A binder for this site on a hydrogenase maturation protease from Chitinibacteraceae must cover a surface where exposed aromatic rings and prolines lie among acidic side chains. The rings and prolines offer nonpolar packing, but a carboxylate that is covered loses its water and needs a polar partner in return. The binder here is an antibody Fv, with residues numbered sequentially along each chain.

The target sequence is: MAPILFFAYGNPARGDDALGPLLADMFSAWISSQQLHTEIDVLFDFQLSPEHAYDITGRELIIFADASNTITEPCCWQIIEPCQPPTWLSHASTPAHVLWHCDTLLGNTPKLCYIISLHGYTYELGDALSASAHLALEQAHQLLQDFILCHLNQRHLKLAITAQP

The starting Fv is: VH: EVQLVESGGGLVQPGGSLRLSCAASGFTISTYRMHWVRQAPGKGLEWVASIFAIFDYKYYADSVKGRFTISADTSKNTAYLQMNSLRAEDTAVYYCARFRRNVTSSGDHYFAYWGQGTLVTVSS VL: DIQMTQSPSSLSASVGDRVTITCRASQSIFNALAWYQQKPGKAPKLLIYSADNLESGVPSRFSGSRSGTDFTLTISSLQPEDFATYYCQQHSYNTVTFGQGTKVEIK

In silico complex, binder last:
């Protein structure tokens, strides 16, 4: 199990709802080019559910990725904190709900939890990607690469400091 | 070692009932999604039902909704399939199965662990 | 909801042949597809997960590939133990769908 998890979700058959999975494809190619397979796992699903808590427990860093029609920029990076889901309704989980389930049921919840949201416009079955979606993917992929490289450098510095005799 | 052992199959008349059991060892069933998959003689595989017991989430194929009930007893580490209003087309080998997921392996929603199967025959 | 159409339904082949089995999803499923082998009287065995990843202990003559909604299982050089029925499978949302199967028989 790699210490970093990138978890993309969305329906790849519904226009810009494919932005998460498409970013996952791009990021996987980059991981291979950087030989980071032992550091980063990439996971996909159509939607989040409470059992995804088992995918995040024990990880150092979690990055979720999805499409959003509520942001105004091509992509947006946010910190995620655990949030208890409503008890009265069964519906698709959010990253915050999955983190809460991890805290409650499993423990070893990652301290570094983020979502990268890509601005999507079209969500109907069979829709093609919008022109704006291509811009969102390019910007998100660059941000993701930069964040990962910065994180890995900082972790190596911390490990070197704590291992000093 | 992960092991799944089905039991409770047999001959039953149309309209009858039967309860299948899946005894699990090597893991705690309440923390995994457990599944039933059936195979009619000479036919392909058909997913029947799933349970994630810790959340009490249950899912059913349309062909069995309202007739079959999946459940689990965590104290016995056993999953169950209660089959009511049985029909001839329910005749099949019933497999218990679990996804590949574990703490060291993430995100694999594919059946890596299967029981040996138990035969249910619905015939007058 | 998502249907998997598997072809052919059966094929005859000789030891050493290259065998290709195809599975088509009714809509885009990214890489969310697995392949199983089943021998008579036995439970299915997982071969390939996430479209092209070989399960541990599976011989390297097995491979998987993806092109759009078309998924392919290839056996590069068929062995006597490979005569079996093969199924594709996807998991999306809260349901599971199998293809109808492909029986690989001795010629």
């Amino acid at each position: 199990m790699a210490p970093i998890l990138f978890f993309a979700y969305g329906n790849p058959a519904r226009g810009d709802d494919a932005l998460g999975p498409l970013l996952a494809d791009m990021f996987s190619a980059w991981i291979s080019s950087q030989q980071l397979h032992t550091e980063i796992d990439v996971l996909f699903d159509f939607q989040l559910s409470p059992e995804h808590a088992y995918d995040i427990t024990g990880r150092e860093l979690i990055i979720f990725a999805d499409a959003s029609n509520t942001i105004t920029e091509p992509c947006c990076w946010q910190i995620i904190e655990p949030c208890q889901p409503p008890t009265w309704l069964s519906h698709a989980s959010t990253p915050a709900h999955v983190l809460w389930h991890c805290d409650t049921l499993l423990g070893n919840t990652p301290k570094l939890c983020y979502i990268i949201s890509l601005h999507g416009y079209t969500y109907e079955l069979g829709d093609a990607l919008s022109a704006s979606a291509h811009l969102a993917l390019e910007q998100a992929h660059q941000l993701l690469q930069d964040f990962i490289l910065c994180h890995l450098n900082q972790r190596h510095l911390k490990l070197a400091i704590t291992a000093q005799p | 070692e992960v092991q799944l052992v089905e039991s409770g199959g047999g001959l039953v008349q149309p309209g009858g009932s039967l309860r299948l059991s899946c005894a699990a060892s090597g893991f705690t069933i309440s923390t995994y999604r457990m599944h039933w998959v059936r195979q009619a003689p000479g036919k392909g595989l058909e997913w029947v039902a799933s349970i994630f017991a810790i959340f009490d989430y249950k899912y059913y194929a349309d062909s069995v909704k309202g007739r079959f009930t999946i459940s689990a007893d965590t104290s016995k580490n056993t999953a169950y399939l209660q089959m009511n209003s049985l029909r001839a087309e329910d005749t099949a080998v019933y497999y218990c199965a679990r996804f590949r997921r574990n703490v060291t392996s993430s995100g694999d929603h594919y059946f890596a662990y299967w029981g040996q199967g138990t035969l249910v025959t619905v015939s007058s | 909801d998502i249907q998997m159409t598997q072809s052919p339904s059966s094929l005859s082949a000789s030891v050493g042949d290259r065998v290709t089995i195809t599975c088509r999803a009714s809509q885009s499923i990214f890489n969310a597809l697995a392949w199983y082998q089943q021998k008579p009287g036995k439970a299915p065995k997982l071969l390939i997960y996430s479209a092209d990843n070989l399960e541990s202990g599976v011989p390297s003559r097995f491979s998987g590939s993806r092109s759009g909604t078309d998924f392919t299982l290839t056996i590069s050089s068929l062995q006597p133990e490979d005569f079996a029925t093969y199924y594709c499978q996807q998991h999306s949302y809260n349901t599971v769908t199998f293809g109808q199967g492909t029986k690989v028989e001795i010629k």

All structures and outcomes come from computation, and none is measured by experiment.

In the starting model, the heavy chain sits over the target's P50, E51, Y54, D55, H101 and L105, with salt bridges from heavy R33 to E51 and from heavy R101 to D55. The light chain covers the target's F44 and F46 and the loop from N11 to A13, while light framework residue R66 pairs with target D25. Binder residues are marked heavy or light throughout. Each mutant is built on the best design so far, called the template, and compared with it.

Incorporating heavy I54->S + heavy H109->F is predicted to reduce affinity. In the template, heavy I54 in CDR-H2 packs against target L105, and heavy H109 in CDR-H3 hydrogen-bonds to target D45. Serine offers less nonpolar surface, and phenylalanine cannot make that bond. Either loss could matter, but the mutant has no reliable modelled placement, so its new contacts are unknown. The template is unchanged.

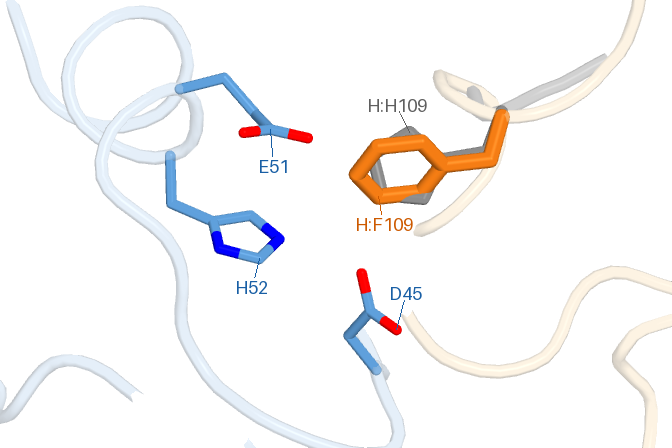
Heavy H109->F near target D45, E51 and H52, with the mutant overlaid on the template's pose, the old side chain gray, the new one orange and target residues blue. Here and below, any dashes link polar atoms that lie close in one sampled model; the text follows the consensus of the predictions, so the two can differ.

Relative to the template, heavy S106->Y + heavy G107->S seems, in the model, to disfavor complex formation. Both lie in CDR-H3, where heavy S106 grazes target D41, D55 and R59 and the backbone of heavy G107 hydrogen-bonds to D55. Adding a large ring while removing a flexible glycine may reshape the loop, although this mutant also cannot be placed with confidence. Neither mutation is kept.

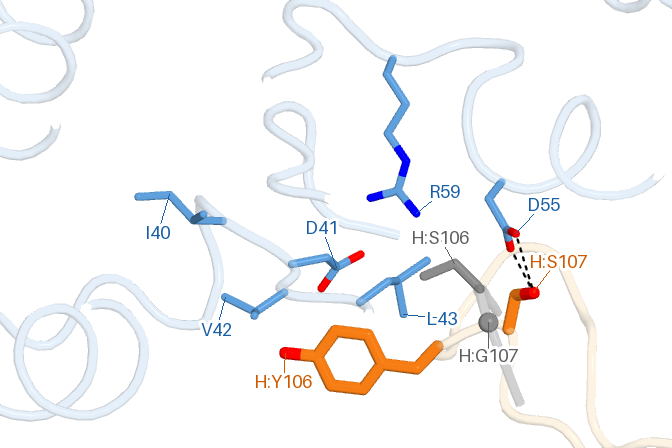
Heavy S106->Y + heavy G107->S, with target D41, L43, D55 and R59 among the residues drawn.

With light Y93->F, predicted binding holds steady. This CDR-L3 tyrosine packs on target F46 and Q47 and hydrogen-bonds to N11. Phenylalanine loses the bond but rests against all of these residues, and heavy Y57 gains a hydrogen bond to the backbone of target S90. The hydroxyl therefore looks dispensable as long as the ring remains. The template retains tyrosine.

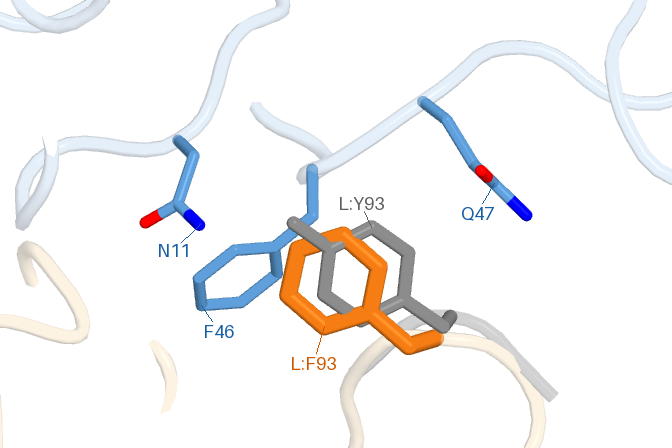
Light Y93->F beside target N11, F46 and Q47.

Heavy T104->G + light A32->T appears to improve predicted binding greatly. Heavy position 104 in CDR-H3 has no stable contact before or after, and light position 32 in CDR-L1 packs on target F44 as either residue. Heavy R101 even loses its packing on target Y54, and heavy H109 its bond to D45, so the contacts do not explain the gain. Glycine may relax the loop, or threonine may fill the space beside F44 better. Both mutations enter the template.

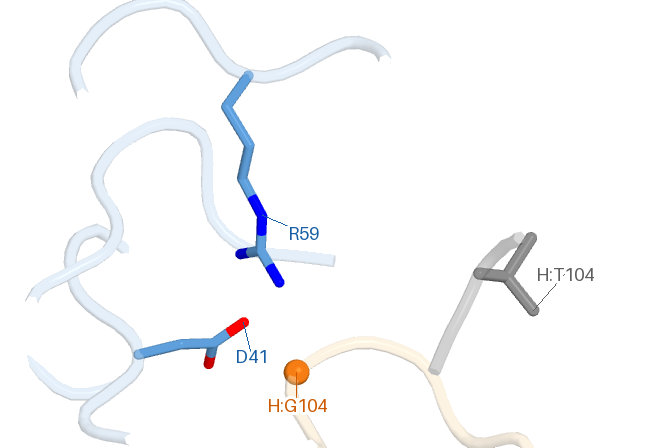
Heavy T104->G with target D41 and R59, the earlier binder overlaid on the mutant's pose.

Following light H91->Y, the target is expected to be bound far worse than by the template. The CDR-L3 histidine only brushes target F46, and tyrosine makes no lasting contact. Heavy CDR-H2 gains contacts with target P50, T104 and H101, but light Q27 and light S28 let go of the target's P12 and A13 loop. Such distant changes suggest that the larger ring shifts the way the Fv sits. The mutation is discarded.

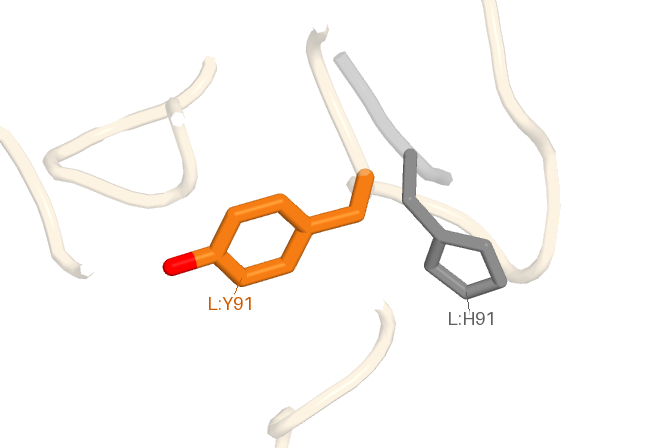
Light H91->Y, with the earlier binder overlaid on the mutant's pose and no target residue near enough to draw.

The predicted result for heavy Y57->G + light F30->L is a large setback. Heavy Y57 in CDR-H2 packs on target P50 and H91, and glycine holds neither. Light F30 in CDR-L1 spans target P21, A24, D25 and F44, whereas leucine reaches only P21 and F44. Light Y93 also loses its hold on target N11 and F46, despite some new packing elsewhere. Removing a broad ring from each chain probably costs too much contact surface, though their shares cannot be separated. The template stands.

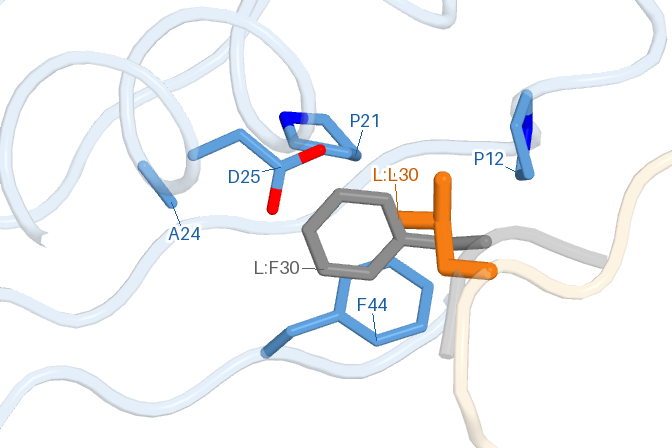
Light F30->L among target P12, P21, A24, D25 and F44.

Incorporating heavy T31->S + light H91->K is predicted to boost affinity. Heavy T31 in CDR-H1 makes only glancing contact with target Y54 in this template, while serine both packs on it and hydrogen-bonds to it, perhaps because losing the methyl group permits a closer approach. The light-chain lysine brushes target D45 and F46. Its flexibility and positive charge may suit this acidic neighborhood, although no salt bridge is seen. The pair is carried forward, with the credit undivided.

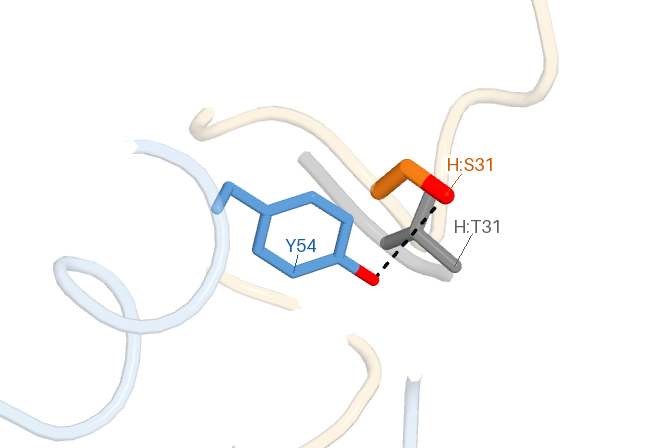
Heavy T31->S beside target Y54.

Relative to the new template, heavy S105->L seems to leave modelled complex formation unaffected. This CDR-H3 serine skims target L43 and D55, and leucine skims D41, V42 and L43. The added nonpolar surface finds no firm packing, and serine stays.

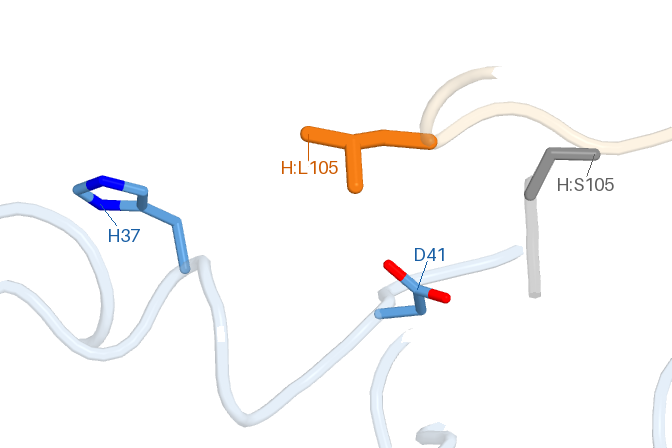
Heavy S105->L with target H37 and D41, the earlier binder overlaid on the mutant's pose.

With heavy G107->I, predicted binding again holds steady. The glycine now just grazes target L43, and isoleucine has no persistent contact, while heavy I54 gains packing on target L105. In this template, the position evidently has room for a side chain but no use for this one. The mutation is not adopted.

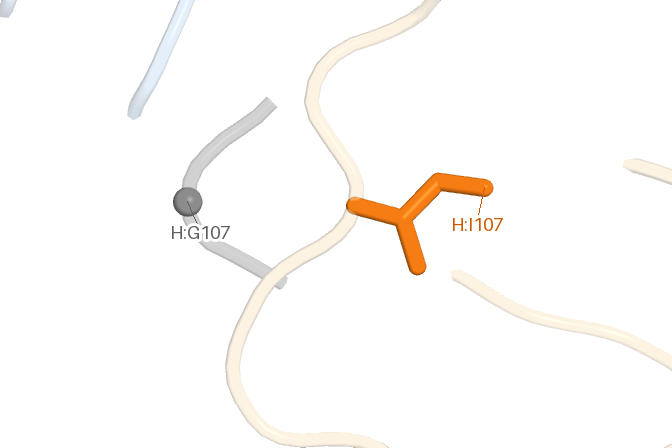
Heavy G107->I, with the earlier binder overlaid on the mutant's pose and no target residue within drawing range.

Heavy S31->T + heavy F52->D appears to impair predicted binding severely. Restoring threonine gives up the hydrogen bond and close packing with target Y54. Heavy F52 in CDR-H2 lies against target E51 and Y54, and aspartate replaces that packing with a negative charge next to E51. Repulsion between carboxylates is a likely contributor, on top of the weakened contact with Y54. Both mutations are dropped.

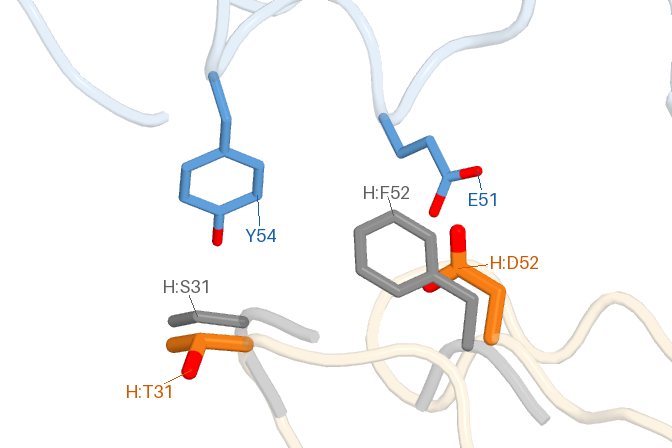
Heavy S31->T + heavy F52->D beside target E51 and Y54.

Following light S28->T + light I29->T, the target is expected to be bound much less well than by the template. In CDR-L1, light S28 packs on target P12 and A13, but threonine keeps only P12. Light I29 brushes P12 and F46, and its replacement brushes P12 alone. Light F30 also loses P12 and light S92 loses F46, and a new salt bridge from light K91 to target D45 does not compensate. The loop's fit may depend on a small residue at 28, a hydrophobic one at 29, or both. The template is retained.

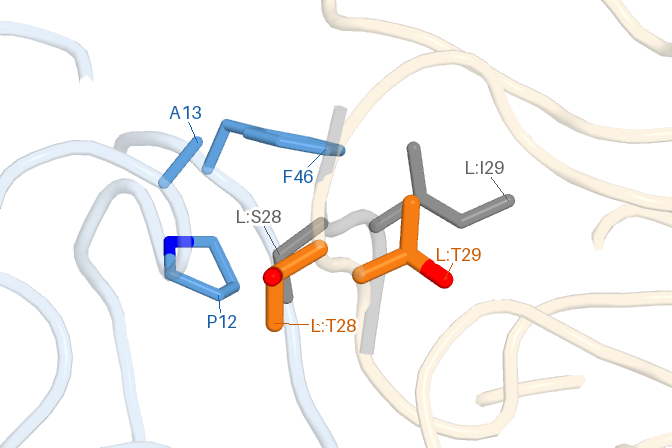
Light S28->T + light I29->T near target P12, A13 and F46.

For heavy S31->T + heavy R33->S, the prediction is a setback. Threonine packs on target Y54 here but lacks the hydrogen bond, and serine at heavy 33 in CDR-H1 is too short and uncharged to replace the salt bridge to target E51. New contacts, including a backbone hydrogen bond from heavy S30 to Y54 and a salt bridge from heavy R101 to D55, do not make up the difference. E51 probably benefits from a positive partner, although the reversion at 31 may share the cost. Neither change is kept.

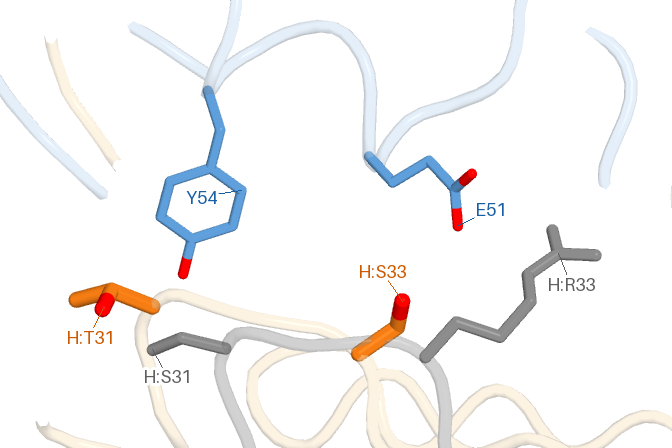
Heavy S31->T + heavy R33->S beside target E51 and Y54.

Incorporating heavy Y57->H is predicted to boost affinity. Histidine preserves the tyrosine's packing on target P50 and H91 and adds a hydrogen bond to the backbone of S90. Heavy H109 also gains a bond to the backbone of target F44. A compact ring with polar nitrogens seems well suited to packing and bonding at once, whereas glycine here offered neither. This mutant becomes the template.

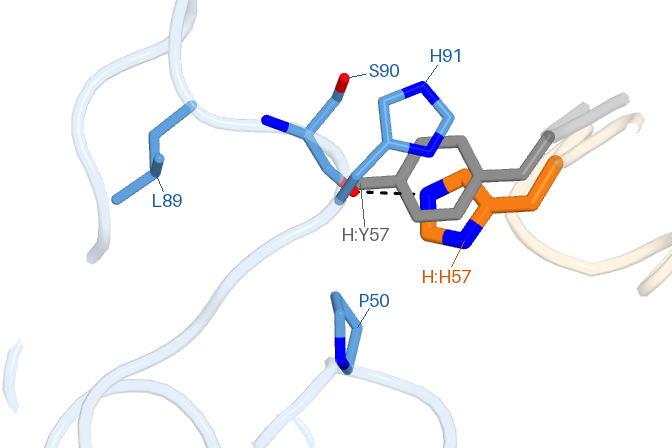
Heavy Y57->H among target P50, L89, S90 and H91.

Relative to this template, heavy S105->L seems to leave predicted complex formation unaffected. Where serine grazes target D41, V42 and L43, leucine now packs on target I31, H37 and V42. Heavy N102 gains a hydrogen bond to target R59, and heavy F55 replaces heavy I54 against target Y54. The extra contacts bring no net benefit, for reasons the structure does not reveal, and serine remains.

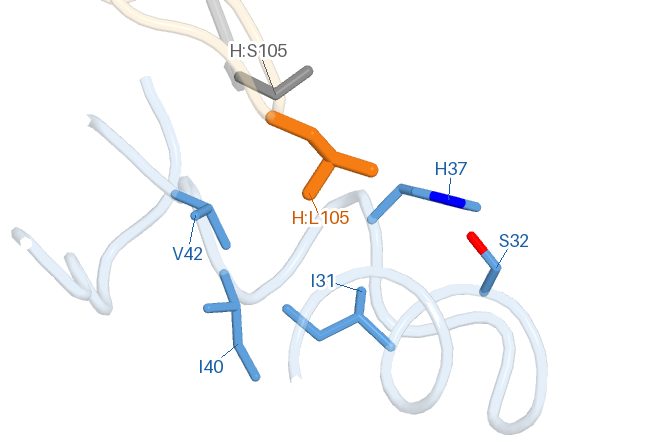
Heavy S105->L with target I31, S32, H37, I40 and V42.

With heavy R101->Y + light S92->D, predicted binding weakens. Heavy R101 in CDR-H3 packs on target Y54, while tyrosine merely brushes D55. Light position 92 in CDR-L3 stays against target F46 as aspartate. Heavy I54 loses Y54, and heavy H109 loses its contacts with target F44 and D45. Besides costing packing, the pair makes the binder more negative against an acidic surface, which may add to the penalty. The template is unchanged.

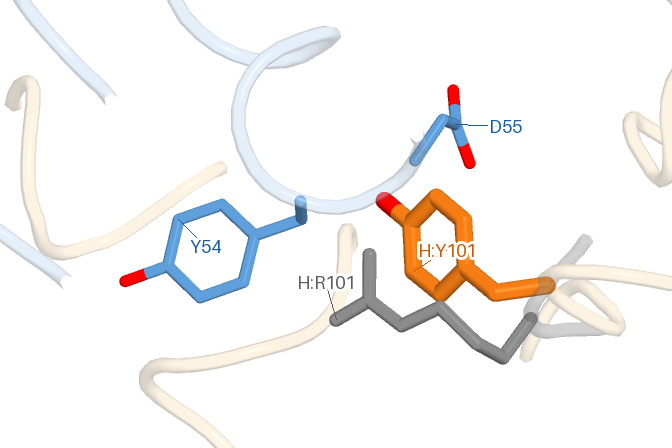
Heavy R101->Y near target Y54 and D55.

Heavy Y59->R + heavy G107->R appears to impair modelled binding. Heavy Y59 in CDR-H2 packs on and hydrogen-bonds to target H91. Arginine does neither, and heavy H57 loses H91 too. The arginine at heavy 107 only grazes target L43, as glycine does. Since isoleucine is tolerated at 107 in an earlier template, losing H91 is the likelier cause, though it is not isolated. The pair is set aside.

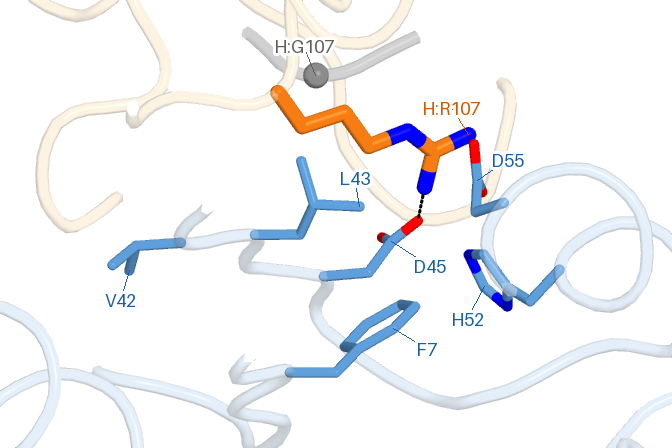
Heavy G107->R with target F7, V42, L43, D45, H52 and D55.

The best design overall carries heavy T31->S + heavy Y57->H + heavy T104->G + light A32->T + light H91->K. It is predicted to bind far better than the starting Fv, and its interface is modelled with confidence.

Its sequence is: VH: EVQLVESGGGLVQPGGSLRLSCAASGFTISSYRMHWVRQAPGKGLEWVASIFAIFDHKYYADSVKGRFTISADTSKNTAYLQMNSLRAEDTAVYYCARFRRNVGSSGDHYFAYWGQGTLVTVSS VL: DIQMTQSPSSLSASVGDRVTITCRASQSIFNTLAWYQQKPGKAPKLLIYSADNLESGVPSRFSGSRSGTDFTLTISSLQPEDFATYYCQQKSYNTVTFGQGTKVEIK

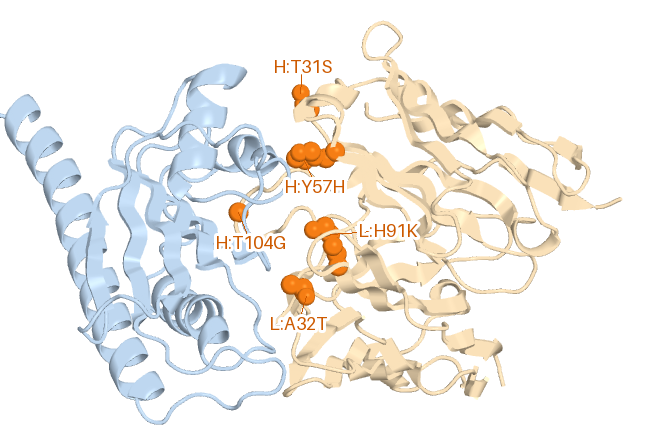
The final complex, with the target pale blue, the binder pale orange and side chains that differ from the start as orange spheres.

On the heavy chain, the predictions favor rings backed by well-placed polar groups: histidine at 57 and tyrosine at 59 for the target's P50, S90 and H91, and phenylalanines at 52 and 55 around E51. They favor arginine at 33 to pair with E51, and a small serine at 31 and arginine at 101 against Y54. Glycine at heavy 104 comes with the largest gain, while bulkier hydrophobic side chains at heavy 105 and 107 add nothing.

On the light chain, they favor a closely fitting CDR-L1, with S28, I29, F30 and T32 covering the target's P12, A13, P21, F44 and F46, and an aromatic ring at 93, with or without a hydroxyl. Light 91 fares well as lysine and badly as tyrosine. Much of this evidence comes from paired mutations, so individual preferences remain provisional. Overall, the predictions argue against stripping rings from the interface, disturbing CDR-L1, and adding negative charge near the target's carboxylates. They also give no reward to added positive charge that finds no partner.